An isoleucine on a helix, with leucines and a valine nearby and charged residues farther out, lay at the centre of the site approached by a nanobody. The target was a V-type ATPase 116 kDa subunit family protein from Micromonospora, possibly a single domain of it. All structures and outcomes here were predicted by computation, and none was measured.

Target: MEEIAFPVLVGAALVEGVKFTYSQLGLFLERRRLSRQGEQPSTPEDLEIPSSIEVNGPLQLRDDVVEQHESEIQILHSLLRVSQNYENLDGREPQLRIVLGKAKSILDAVYGQEFRFGNGDDATFKVQNRLEDVHGKAVGADMGVINHGGHAEVDNQVLRVHESGEFTGARIDRVG

Starting binder: EVQLVESGGGLVQAGGSLRLSCVASGITGGLVLMAWYRQPPGNERDWVATIFQDITDYADSVKGRFTVSRDNAKNTLYLQMNSLEPEDTATYYCWDFDRRIWGQGTLVTVSS

Modelled complex:
């Protein structure tokens, strides 16, 4: 019996958001550590933002906001670290999205700009699957939310679905 | 008003165990994202453990010795501390993330 684990297109964007945010929270904590030691943290000049993340203006890191939220940053950094074993936490994506949302609120506050994860107006998720014989359940793409302006393209090539088999091309909980 | 009250601290010999409790009162909704911190004498407050639903994580210095847990029916957070060392001497605080409140703390003294 063949089980198909499709690419977690939403999961891949989630992983990228988690990695970026985790790195930023780590930077904030390091800046706090240096500040307590009487050192002057360097001013970050160019932030490398993944293409799947959009911002609507200039970024200026506000150390006073980092200090204000330090306890929260520590907790969220810990939870994002655990969640980087995403495959080991299968079935916990809703919890991870909650943690990421809380961390994003702090990220937005620290930089004074809204970070938009996942879909911008030009964002496109593409999934291609090729299956020959389906005997069990298979889902081509399982997507939670497609944000405003987002796009998804799912191309499934399935030769045969046997009597006990079931194939779902795409699953989307909400668009917009 | 919402309050967090820690208890269970005291004097214990190295190698011993203690169980701390943090009881939340005046809350509507329960405990979602909670943490334990500790403040050694003369030092800053350090993160110890976090619990969010069934996800837990610990500072490296306490992994394998401390366990955080929660009883939703009692709105109570716990910290089981085993194999205590003198370096664990501190005032221990619970923290409610969403409500942004600290408890008053409970003192743990580990003697050699």
């Amino acid at each position: 019996m063949e089980e198909i684990a499709f690419p977690v297109l939403v999961g891949a964007a989630l992983v990228e958001g988690v990695k970026f945010t985790y790195s930023q929270l780590g930077l904030f904590l390091e800046r706090r550590r240096l500040s307590r030691q009487g050192e002057q943290p360097s001013t970050p000049e160019d932030l490398e933002i993944p293409s799947s993340i959009e911002v609507n203006g200039p970024l200026q890191l506000r150390d006073d906001v980092v200090e204000q939220h330090e306890s929260e940053i520590q907790i969220l950094h810990s939870l994002l670290r655990v969640s980087q074993n995403y495959e080991n936490l299968d079935g916990r994506e809703p919890q991870l999205r909650i943690v990421l949302g809380k961390a994003k609120s702090i990220l937005d506050a620290v930089y004074g700009q809204e970070f938009r994860f996942g879909n911008g107006d030009d964002a496109t998720f593409k999934v291609q699957n090729r299956l020959e014989d389906v005997h069990g359940k298979a889902v081509g793409a399982d997507m939670g939310v497609i944000n405003h302006g987002g796009h998804a393209e799912v191309d499934n090539q399935v030769l045969r679905v046997h009597e006990s088999g079931e194939f779902t091309g795409a699953r989307i909980d909400r668009v917009g | 008003e919402v309050q967090l009250v820690e208890s269970g601290g005291g004097l214990v010999q190295a190698g011993g165990s203690l169980r701390l409790s943090c009881v939340a009162s005046g809350i509507t909704g329960g405990l979602v994202l909670m943490a334990w911190y500790r403040q050694p004498p003369g030092n800053e407050r350090d993160w110890v453990a976090t619990i969010f639903q069934d996800i837990t994580d610990y500072a490296d210095s306490v992994k394998g010795r401390f366990t955080v847990s929660r009883d939703n029916a009692k709105n109570t957070l716990y910290l089981q501390m085993n194999s205590l060392e003198p370096e664990d001497t501190a005032t221990y605080y619970c923290w409610d993330f969403d409500r942004r409140i600290w408890g008053q703390g409970t003192l743990v003294t580990v003697s050699s």

That isoleucine, target I75, was surrounded by binder L33, A35, Y37, T50, W95 and F97 (numbered sequentially, not by an antibody scheme). Each round altered the working design, the best so far, beginning with the starting binder.

## Round 1: A35 and D54

A35->S changed a CDR1 residue resting on target I75, and D54->Y replaced a CDR2 aspartate salt-bridged to target R92. The variant ranked far lower. S35 still touched I75, while Y54 lay against target Q95. Losing the charge pair or placing a hydroxyl beside a hydrophobic group may have been responsible.

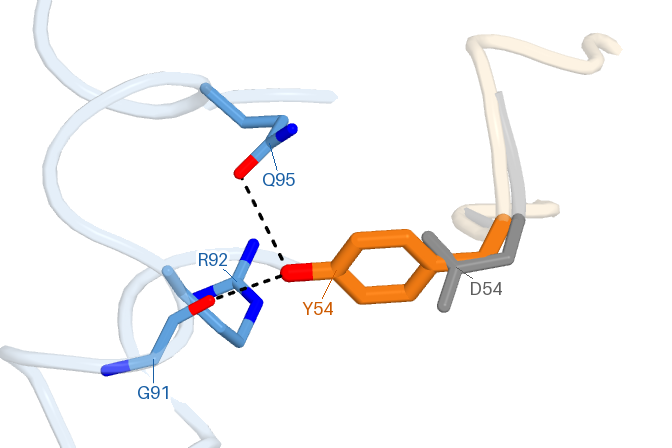
D54->Y near target G91, R92 and Q95 (blue), with the old side chain gray, the new one orange and the old binder overlaid on the new pose. These views use one predicted model apiece and draw its polar contacts as dashes; only those that persist from model to model count as bonds in the text.

## Round 2: D54 and I55

D54->Y was paired with I55->A, changing both binder residues that met target R92. Predicted affinity fell. Neither replacement held a steady contact, and binder Q53 lost its hydrogen bond to target Q95, suggesting a loosened CDR2.

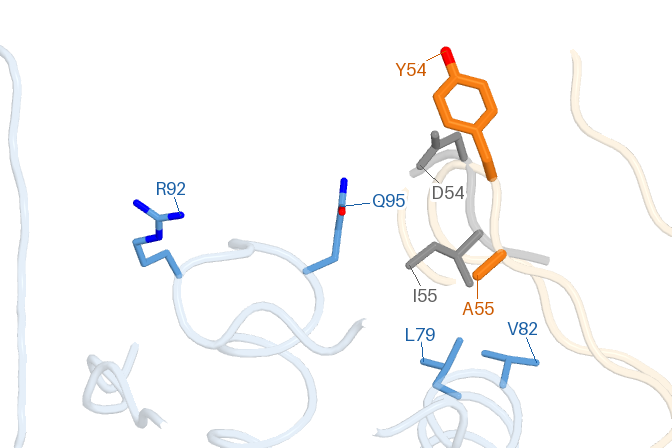
I55->A and D54->Y with target L79, V82, R92 and Q95.

## Round 3: R100

In CDR3, R100->F replaced the salt-bridge partner of target E72. Predicted binding was weaker. F100 leaned on E72, and the CDR2 contacts with target R92 disappeared. An uncharged ring was probably a poorer partner for a carboxylate.

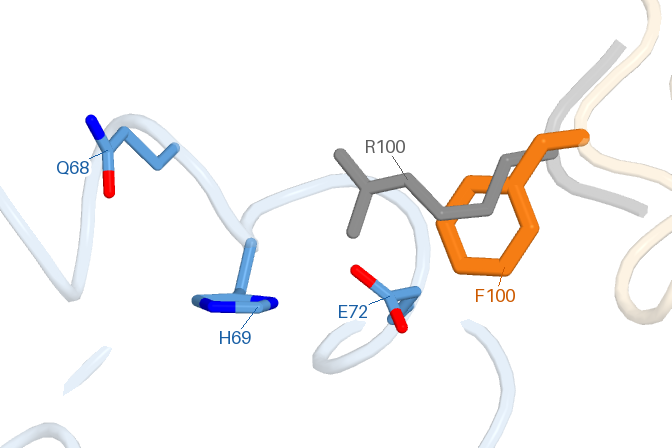
R100->F with target Q68, H69 and E72.

## Round 4: L33 and I55

L33->F enlarged a leucine touching target I75, L79 and K102, while I55->P altered a neighbour of target R92. Predicted affinity dropped steeply, and the binder could not be placed reliably. Crowding by the ring or backbone restriction by proline could have contributed.

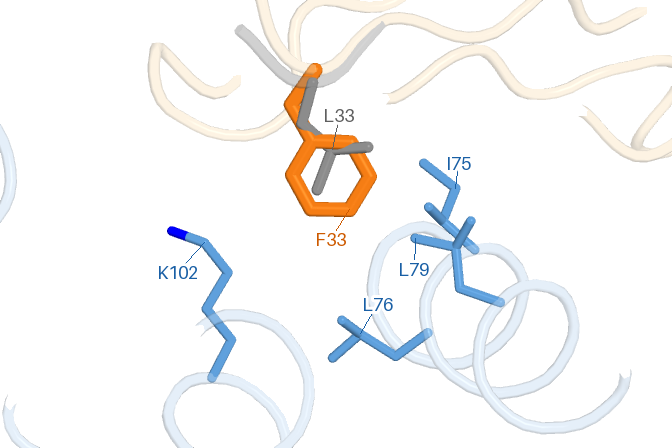
L33->F with target I75, L76, L79 and K102.

## Round 5: L33 and I55 again

The same residues, beside target I75 and R92 respectively, underwent L33->K and I55->Y. This design ranked much lower. In a shifted pose, K33 left I75 and hydrogen-bonded to target Q95, and Y55 reached target V82 and Y86. A charge may have been ill suited to the leucine's largely nonpolar surroundings.

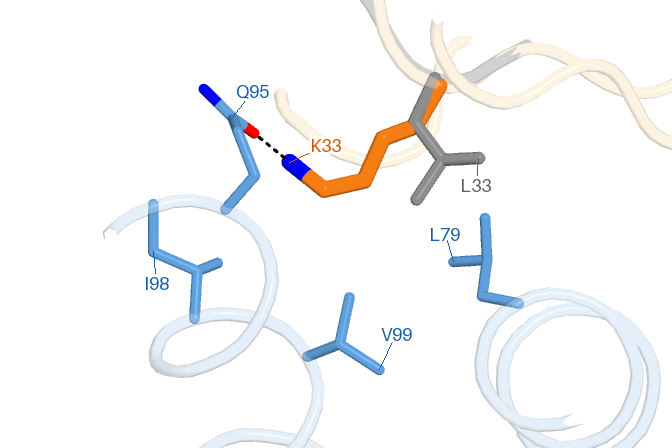
L33->K with target L79, Q95, I98 and V99, the old binder overlaid on the new pose.

## Round 6: L33 and F52

L33->A shortened the leucine on target I75, and F52->L removed a ring lying across target L79, Q95, I98 and V99. The variant was expected to be a far weaker binder. No dependable pose emerged; the smaller side chains perhaps left this hydrophobic patch poorly covered.

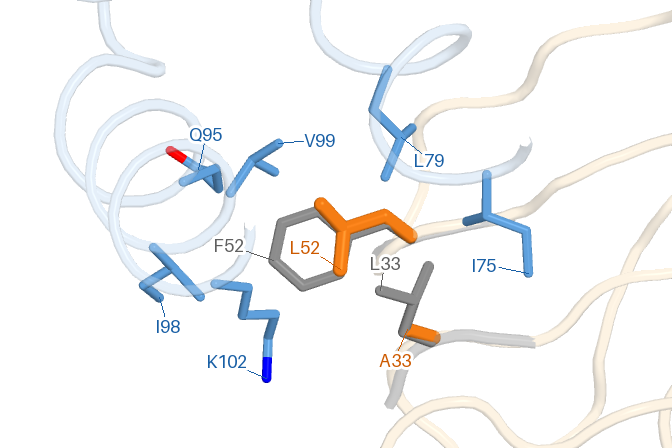
F52->L and L33->A, overlaid on the earlier pose, with target I75, L79, Q95, I98, V99 and K102.

## Round 7: L33 and F97

L33->R came with F97->Y. Both original residues touched target I75 and K102, and F97 also met target E72 and L76. Predicted binding was much weaker. The geometry was uncertain, so a penalty for burying polar groups was only a plausible explanation.

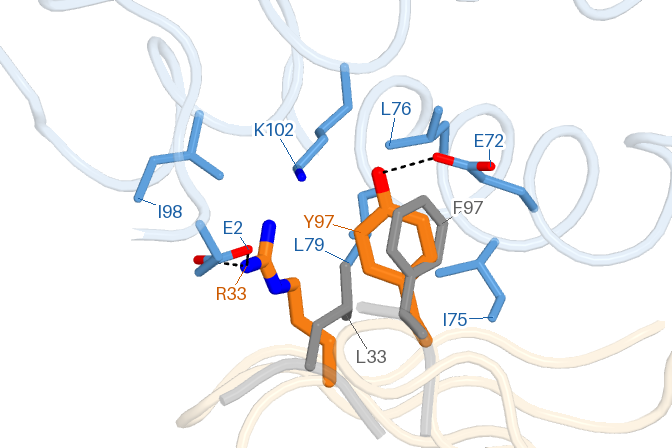
F97->Y and L33->R with target E72, I75, L76, L79 and K102.

## Round 8: D57

D57->Y replaced an aspartate that hydrogen-bonded to target S78, formed a salt bridge with target R81 and touched target V82. Predicted affinity decreased sharply. Y57 rested on target L79 and V82 with neither polar interaction, and the contacts with target R92 also vanished. Nonpolar packing apparently could not make up for the carboxylate.

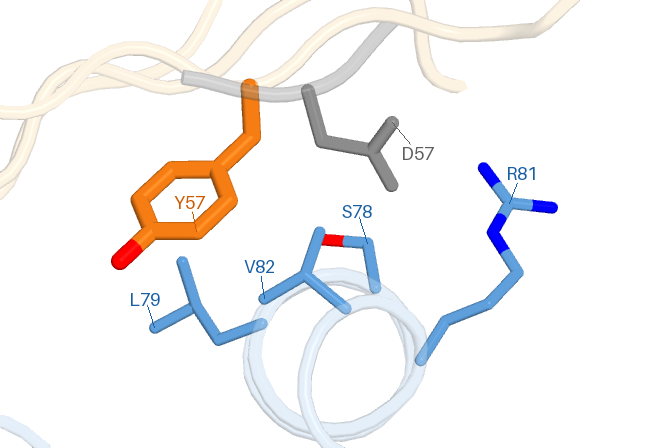
D57->Y with target S78, L79, R81 and V82.

## Round 9: T50

T50->R lengthened a small CDR2 residue seated against target I75 and L79. The design ranked far lower and had no convincing pose. A long cation probably could not fit against these hydrophobic residues.

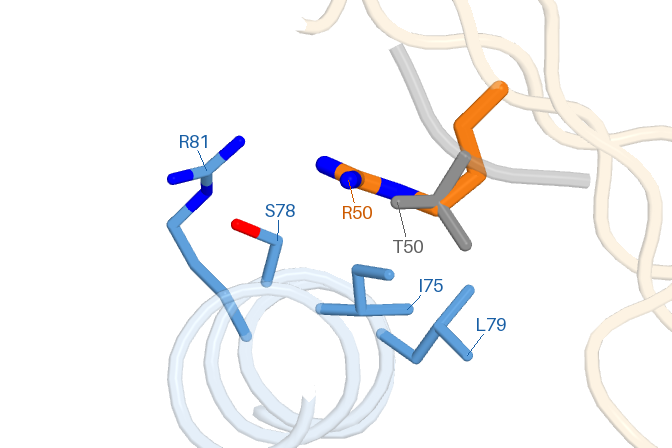
T50->R with target I75, S78, L79 and R81.

## Round 10: A35 and F97

Still on the starting binder, A35->G and F97->A trimmed two neighbours of target I75, the phenylalanine also touching target E72, L76 and K102. Predicted affinity rose, and both substitutions entered the working design.

G35 only grazed I75, as A97 did E72 and I75. Hydrogen bonds appeared from binder T50 to target S78 and from binder D54 to target Q95, although binder L33 lost contact with target L79. Less bulk may have let CDR2 settle more favorably, but neither substitution was tested alone.

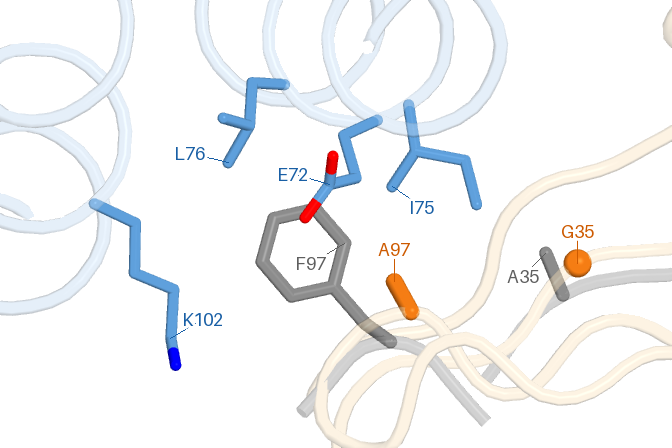
F97->A and A35->G with target E72, I75, L76 and K102.

## Round 11: D54

D54->S removed a carboxylate that now engaged both target R92 and Q95. The variant ranked lower than the new working design. S54 merely brushed Q95. As with tyrosine here, the missing salt bridge was a likely cost.

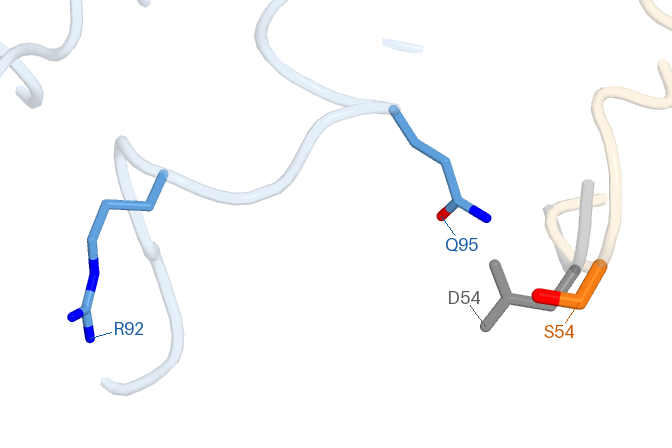
D54->S with target R92 and Q95.

## Round 12: D98

D98->V replaced a CDR3 aspartate salt-bridged to target K102. Predicted binding was stronger, and the substitution was carried forward.

Binder V98 packed against target I98, while binder L33 exchanged target K102 for L76 and V99, and binder V32 reached target Q95. Extending the hydrophobic contact seemingly outweighed the charge pair, whose benefit can be small once both partners have shed water.

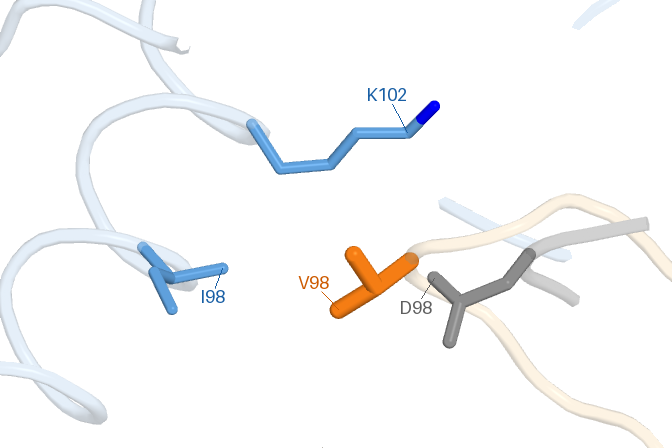
D98->V with target I98 and K102.

## Round 13: F52 and D57

F52->Y added a hydroxyl to the ring on target L79, Q95 and V99, and D57->E lengthened the partner of target S78 and R81. Predicted affinity fell greatly. With no reliable pose, the cause remained open, though either position may have required an exact fit.

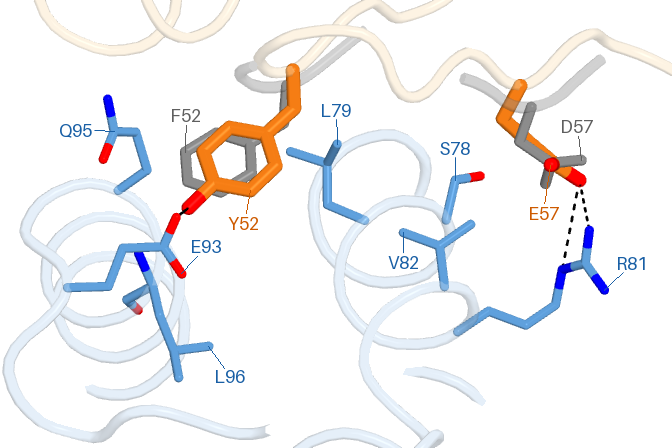
F52->Y and D57->E with target S78, L79, R81, V82 and Q95.

## Round 14: L33

L33->I moved the branch point of the side chain touching target I75, L76 and V99. The result was expected to be a much weaker binder. I33 reached only target L79, and binder V98 parted from target I98. Shape, beyond hydrophobicity, appeared to matter.

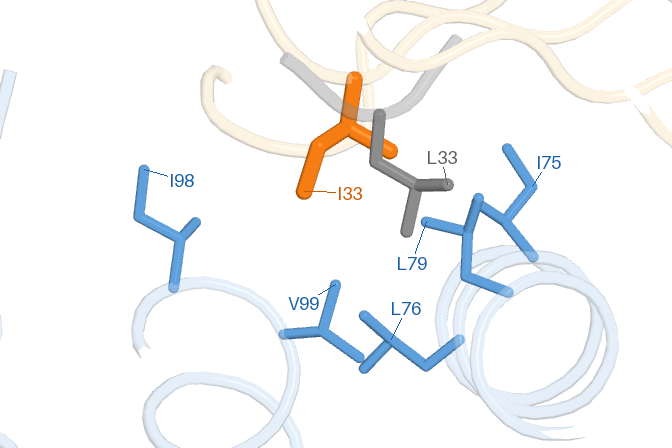
L33->I with target I75, L76, L79, I98 and V99.

## Round 15: L33 again

L33->F, this time alone, replaced the same leucine against target I75, L76 and V99. It ranked far below the working design. No trustworthy arrangement was found, possibly because the ring was too large for the space.

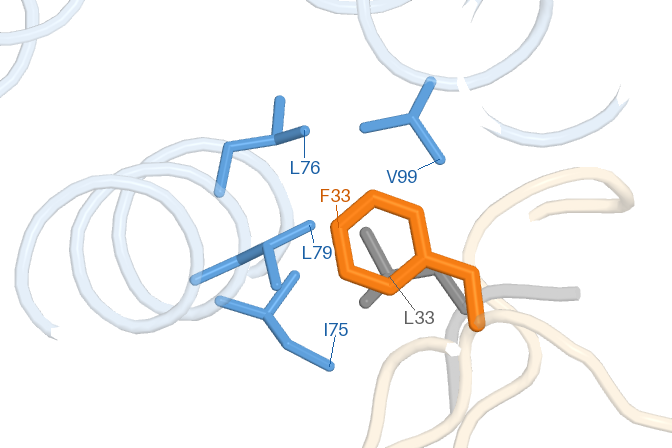
L33->F, overlaid on the earlier pose, with target I75, L76, L79 and V99.

## Round 16: T50 and D57

T50->N and D57->N changed two hydrogen-bond partners of target S78, which also met target I75 and R81 respectively. Predicted binding was far weaker, and the pose was unresolved. Neutralizing D57 would remove its salt bridge, and an amide might sit poorly against I75, but these effects were not separated.

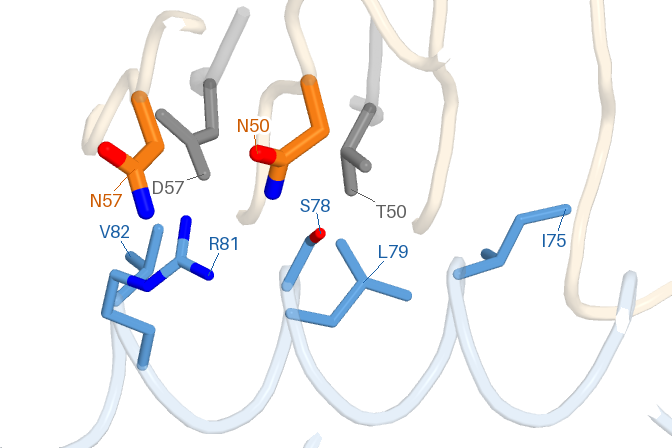
D57->N and T50->N with target I75, S78, L79, R81 and V82.

## What the predictions favored

The best design overall came from round 12 and carried A35->G, F97->A and D98->V.

Final binder: EVQLVESGGGLVQAGGSLRLSCVASGITGGLVLMGWYRQPPGNERDWVATIFQDITDYADSVKGRFTVSRDNAKNTLYLQMNSLEPEDTATYYCWDAVRRIWGQGTLVTVSS

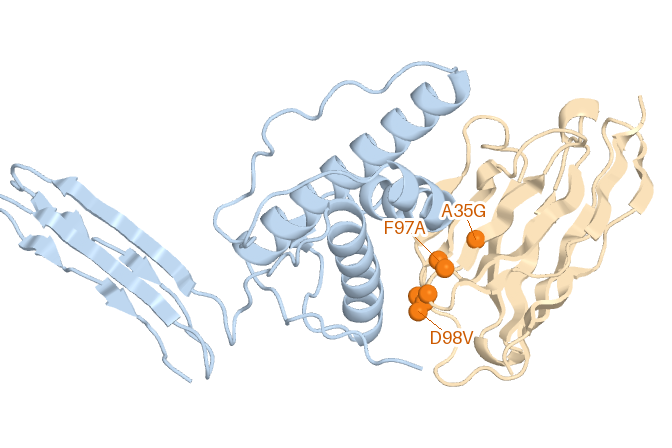
The final complex, with the target pale blue, the binder pale orange and side chains differing from the start as orange spheres.

The predictions favored a closely fitted nonpolar centre: leucine at binder position 33 against target I75, L76 and V99, compact threonine at 50, and valine at 98 against target I98. Phenylalanine at 52 covered target L79, and small residues at 35 and 97 were favored together, although these three positions were only changed in paired substitutions.

Around that centre, they favored complementary charges: binder D57 facing target S78 and R81, and binder R100 facing target E72. Aspartate was also preferred at binder position 54, though its salt bridge to target R92 was not among the final contacts. The changes to avoid were reshaping or charging binder position 33, putting a long cation at 50, and giving up the charges at 54, 57 and 100.